Mutating a nanobody against a DUF2249 domain-containing protein

The site on this DUF2249 domain-containing protein poses a mixed chemical problem. Its strands and loops set hydrophobic side chains beside charged ones, so a binder has to cover greasy surface while finding partners for any polar groups it takes away from water.

Target sequence: MGGKSPANFNEEQQDEPYDVRRLHAARKQSAIMSMFDGLEPGQTFSVILDFDPGRLMRQCEASFAGDLVWVCLEIGPPEWLIEIGKRETAR

Starting nanobody sequence: QLQLVESGGGLVQAGGSLRLSCTASGSTYYMGWFRQGPGKEREFVAVIRVSSGTTYYVDSVKGRFTISRDNAKNTLYLQMNSLKSEDTAVYYCAAIADEDSRYFDYWGKGTRVTVSS

Folding the sequences together gives this model.
Amino acid sequence: MGGKSPANFNEEQQDEPYDVRRLHAARKQSAIMSMFDGLEPGQTFSVILDFDPGRLMRQCEASFAGDLVWVCLEIGPPEWLIEIGKRETAR
Amino acid sequence: QLQLVESGGGLVQAGGSLRLSCTASGSTYYMGWFRQGPGKEREFVAVIRVSSGTTYYVDSVKGRFTISRDNAKNTLYLQMNSLKSEDTAVYYCAAIADEDSRYFDYWGKGTRVTVSS
């Protein structure tokens, strides 16, 4: 049971980050933002980037009013591995 | 402060195996292995998210290295198989132990792995 979300962040122990390096340069940030916008609070995903993630981080912060999950697991260049998500709202 | 102590490094022939260990003195959110080869910058090797057990690896080690963790002992492992000369490096254990941290803030002293032909 992979991927699709009834029960899982990044869908069931997937060890494969979303790798945008093969996407056309004009599409890399928008592809990641589309995934980010689709997250529910408490969900995360990992991405492999071949560009500096600073602008992307600011876009995620601007698009989500709650607490952002942003963890730099690998710092580039040549590649960055980032866990990105939305922290669950405290109750 | 969180302490990380690595062990298990040594000299091994190409094609051989080693298992590295790293004991943490406290709770962590992520633990990982990094390495620094001769004349190179430190590079990411593998990481485990403690809460889920989810793992990530740099491409060059996929299928050869396995990261794992014994939660009861707060001990991180790196099983390294099919070792190559390019795996020669000092291997560092690292951890993220603060909830709001965005970077690995805690580092061990490292353990040396030398792979001979």

The structures here are modeled, and every effect on binding is predicted from them rather than measured. Residues are numbered sequentially along each chain, not by an antibody scheme. All mutations are in the binder, and each mutant is made from and compared with the baseline, the best design so far.

Mutant 1. With S101->T in place, the nanobody is predicted to bind worse. Binder S101 only grazes target V71, yet the threonine version has no reliable docked arrangement. So faint a contact does not explain the loss.

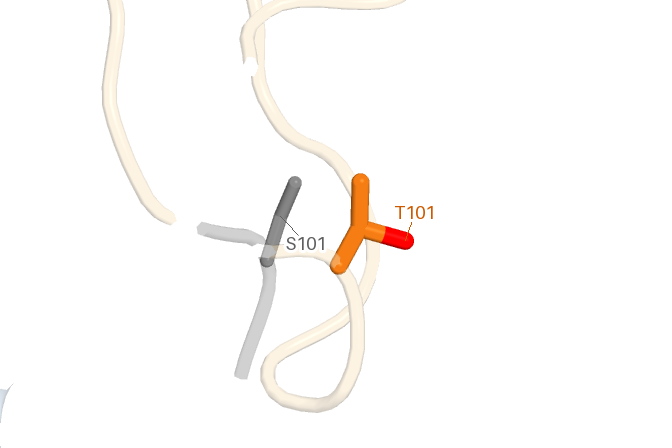
S101->T, with the old side chain gray and the new one orange; target residues are blue in the close-ups, but none is near enough to appear here. Only one of the repeated predictions is pictured each time, with dashes for its possible hydrogen bonds; only those that persist from model to model count as bonds in the text.

Mutant 2. With Y56->D applied, modeled binding is reduced. Binder Y56 lies against target P17, S46, L73 and L81 and hydrogen-bonds to S46. The mutant cannot be placed with confidence, but a short, charged aspartate is probably poor cover for this largely nonpolar patch.

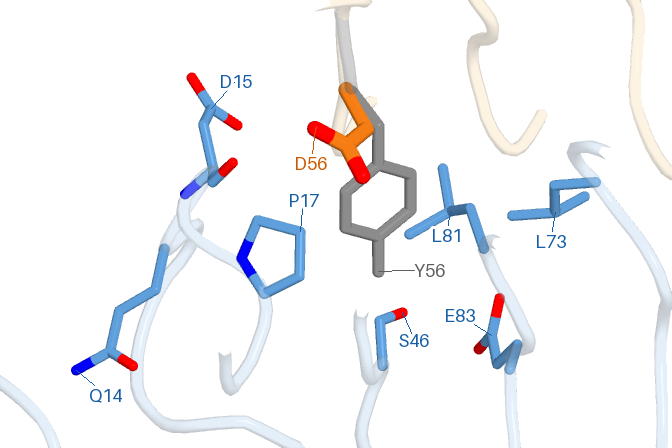
Y56->D laid onto the baseline pose, with target Q14, D15, P17, S46, L73, L81 and E83.

Mutant 3. With R102->M, predicted affinity falls. Binder R102 forms a salt bridge with target E61, rests on W70 and shares a backbone-to-backbone hydrogen bond with C72. Methionine is also long and flexible but lacks the charged guanidinium tip, which may be why no dependable complex emerges.

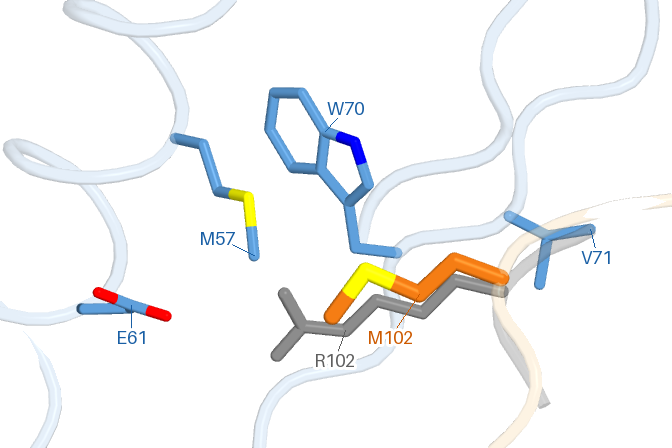
R102->M beside target M57, E61, W70 and V71.

Mutant 4. On this prediction, R102->Y would make binding much weaker. Tyrosine could in principle stack on target W70, but it cannot reproduce arginine's salt bridge to E61, and its rigid ring may fit badly where a flexible chain lies. Its actual contacts are unresolved.

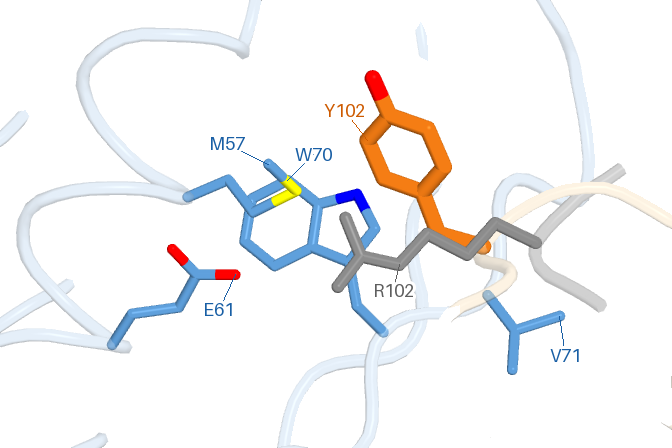
R102->Y beside target M57, E61, W70 and V71.

Mutant 5. I'd call Y103->V a predicted loser for binding. Binder Y103 leans on target C72, while the mutant's placement is uncertain. Valine is hydrophobic too, so the likely shortfall is reach and flat surface.

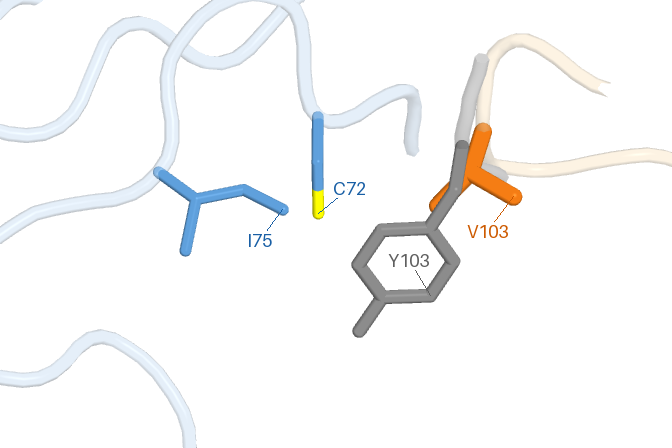
Y103->V beside target C72 and I75.

Mutant 6. The computed effect of R49->K/Y103->W is favorable for binding. Binder K49 keeps the salt bridge to target E83 but gives up arginine's hydrogen bond to T44. Binder W103 spreads beyond target C72 onto L73, E74 and I75. The pose also shifts: binder Y29 gains a hydrogen bond to target E83, binder T54 meets target D15, and binder R102 loses its bridge to target E61. The broader ring is an appealing explanation, but neither mutation is tested alone. Both enter the baseline.

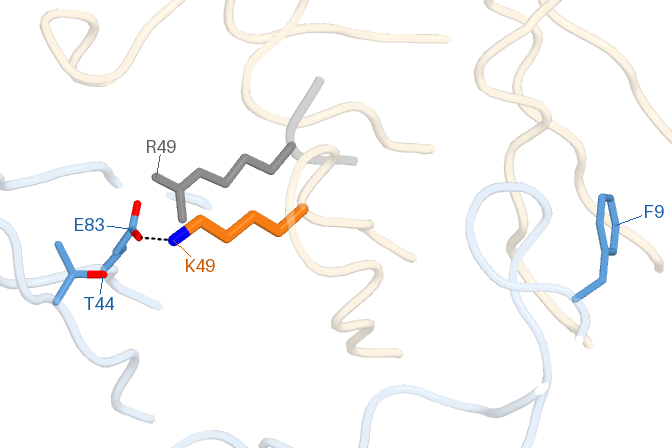
R49->K beside target F9, T44 and E83.

Mutant 7. With G53->A in place, the nanobody is expected to bind about as well as before. Neither residue makes a persistent contact with the target, so the added methyl presumably has little to act on. The baseline keeps glycine.

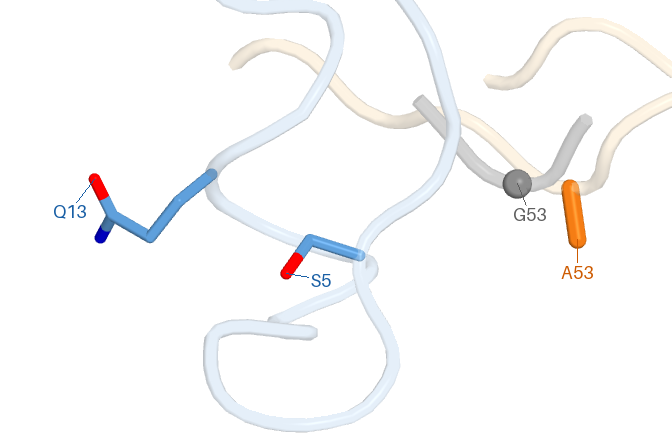
G53->A beside target S5 and Q13.

Mutant 8. With E99->D applied, predicted binding is enhanced. Binder E99 lies against target R87 and forms a salt bridge with it. Aspartate keeps the bridge and trades the packing for a backbone hydrogen bond to the same residue. The shorter acid may hold the charge pair in better geometry, with less flexibility to give up. D99 joins the baseline.

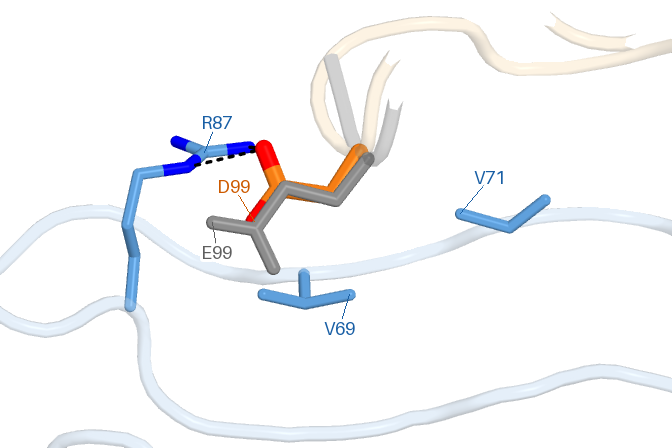
E99->D beside target V69, V71 and R87.

Mutant 9. With R102->I, computed affinity falls sharply. In this baseline, binder R102 touches target M57 and W70 and retains its backbone bond to C72, whereas the mutant finds no convincing pose. The bridge to target E61 is already gone, so that pairing cannot be arginine's whole value. Isoleucine's short, branched shape may spoil the packing or the backbone alignment.

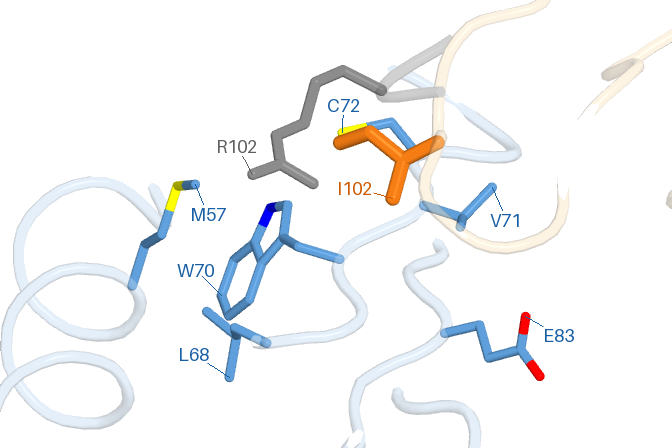
R102->I laid onto the baseline pose, with target M57, L68, W70, V71, C72 and E83.

Mutant 10. On this prediction, W103->V would make binding far weaker. Tryptophan covers the target from C72 through I75, but valine merely brushes C72 and I75, and binder I96 also loses contact with target V71. As with mutant 5, the position appears to need a broad ring.

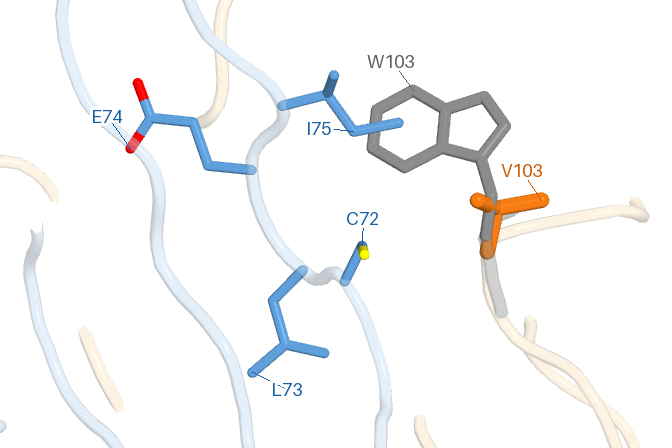
W103->V beside target C72, L73, E74 and I75.

Mutant 11. I'd expect Y29->R to be a heavy loser for binding. Binder Y29 both presses against target E83 and hydrogen-bonds to it. Arginine might seem a natural partner for that acid, yet it yields no trustworthy complex. Perhaps the ring's shape matters, or another cation is unwelcome where binder K49 already pairs with the charge.

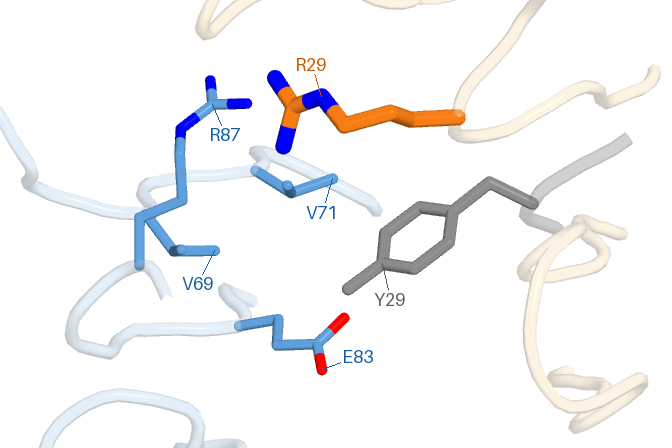
Y29->R beside target V69, V71, E83 and R87.

Mutant 12. The modeled effect of Y30->F/R102->Y is strongly unfavorable for binding. Binder Y30 contacts target L73 and E83, and phenylalanine lacks the hydroxyl for its hydrogen bond to E83. Replacing binder R102 also puts its contacts with target M57, W70 and C72 at risk. The new interface is unresolved, and since R102->Y alone does badly on the earlier baseline, the cost of Y30->F remains unknown.

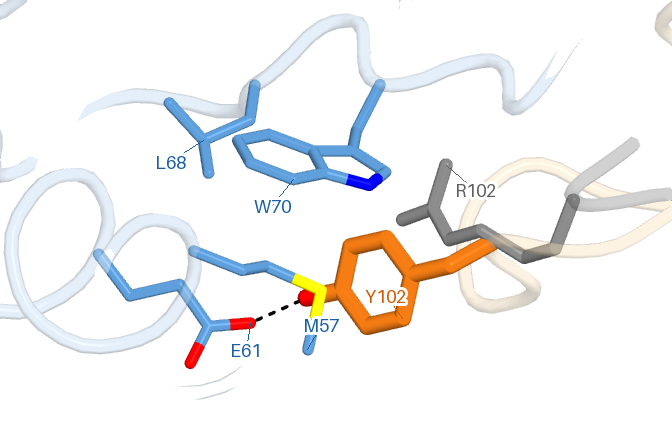
R102->Y beside target M57, E61, L68 and W70.

Mutant 13. With S52->D/Y56->E in place, the nanobody is predicted to bind much worse. Binder S52 hardly reaches target Q13, while binder Y56 covers target P17 and L81. The mutant has no well-defined placement. An acid on that nonpolar patch echoes mutant 2, although the added charge at position 52 may contribute too.

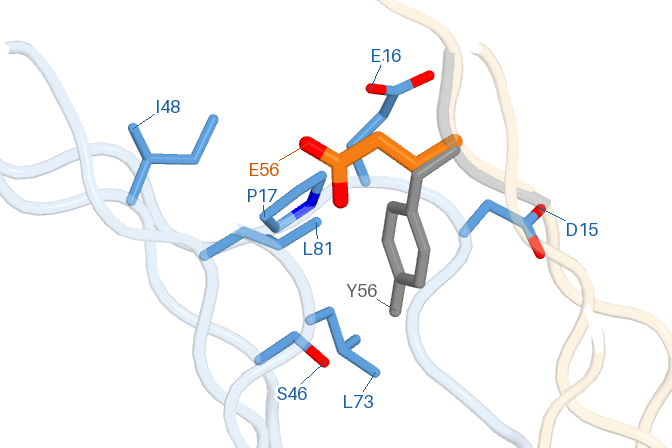
Y56->E laid onto the baseline pose, with target residues including D15, E16, P17, L73 and L81.

Mutant 14. With Y29->N/K49->R applied, expected binding is greatly reduced. Both baseline residues engage target E83, Y29 by packing and a hydrogen bond and K49 by a salt bridge. Asparagine may be too short to stand in for tyrosine, or arginine may suit the shifted pose poorly. The mutant's contacts are uncertain, and the two effects cannot be separated.

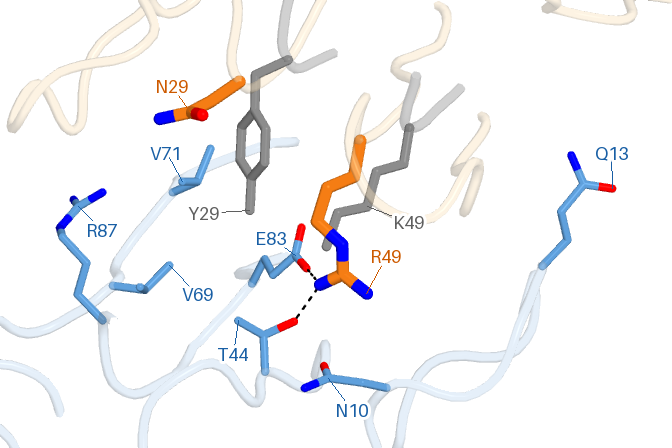
Y29->N/K49->R beside target N10, Q13, T44, V69, V71, E83 and R87.

Mutant 15. With V47->M/D99->V, predicted affinity drops steeply. Binder V47 only skims target L73, whereas binder D99 holds target R87 through a salt bridge and a backbone hydrogen bond. Valine cannot supply that charge, and methionine may crowd its surroundings. Either could explain the failure to dock convincingly.

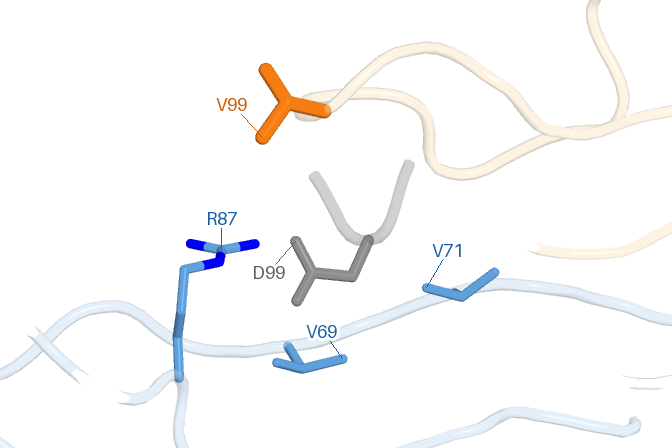
D99->V laid onto the baseline pose, with target V69, V71 and R87.

Mutant 16. On this prediction, F104->Y would make binding much stronger. Tyrosine preserves phenylalanine's contact with target L73 and adds a hydrogen bond to that residue's backbone. The gain probably comes from satisfying a polar backbone group without sacrificing nonpolar packing. Y104 joins the baseline.

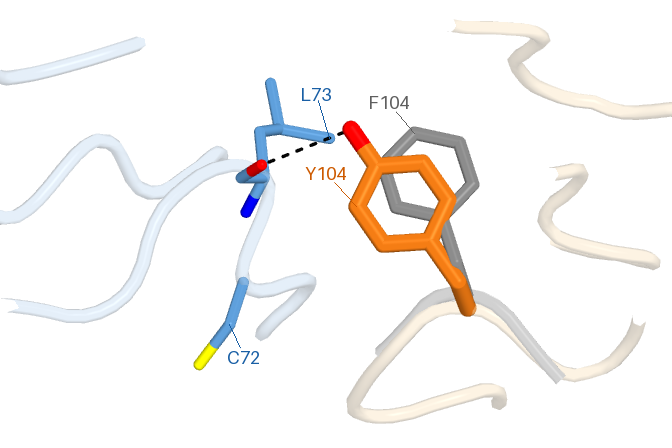
F104->Y beside target C72 and L73.

The best design overall is mutant 16, which carries R49->K/E99->D/Y103->W/F104->Y. It is predicted to bind far better than the start, and its interface is modeled with confidence.

Final sequence: QLQLVESGGGLVQAGGSLRLSCTASGSTYYMGWFRQGPGKEREFVAVIKVSSGTTYYVDSVKGRFTISRDNAKNTLYLQMNSLKSEDTAVYYCAAIADDDSRWYDYWGKGTRVTVSS

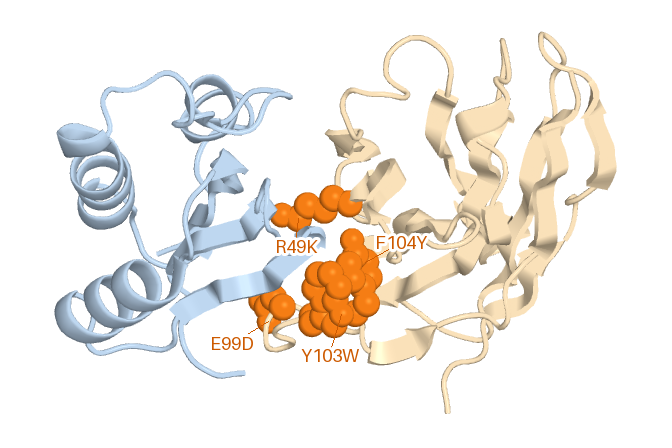
The whole final complex, with the target pale blue, the binder pale orange and the side chains that differ from the start as orange spheres.

The predictions favor a binder that covers the target's C72 to I75 stretch with aromatic rings: a broad tryptophan at binder position 103, and a tyrosine at 104 that also bonds to the backbone of target L73. Next to them, they favor arginine at 102, lying on target W70 and pairing its backbone with C72, over methionine, tyrosine or isoleucine.

Around that core, the favored design gives target charges well-fitted partners. Binder Y29, Y30 and K49 surround target E83, and a short acid at binder position 99 meets target R87. Binder Y56 supplies a ring for the nonpolar patch at target P17 and L81. The predictions argue against putting an acid on that patch, shrinking position 103 to valine, or swapping Y29 for arginine simply because a target acid lies nearby.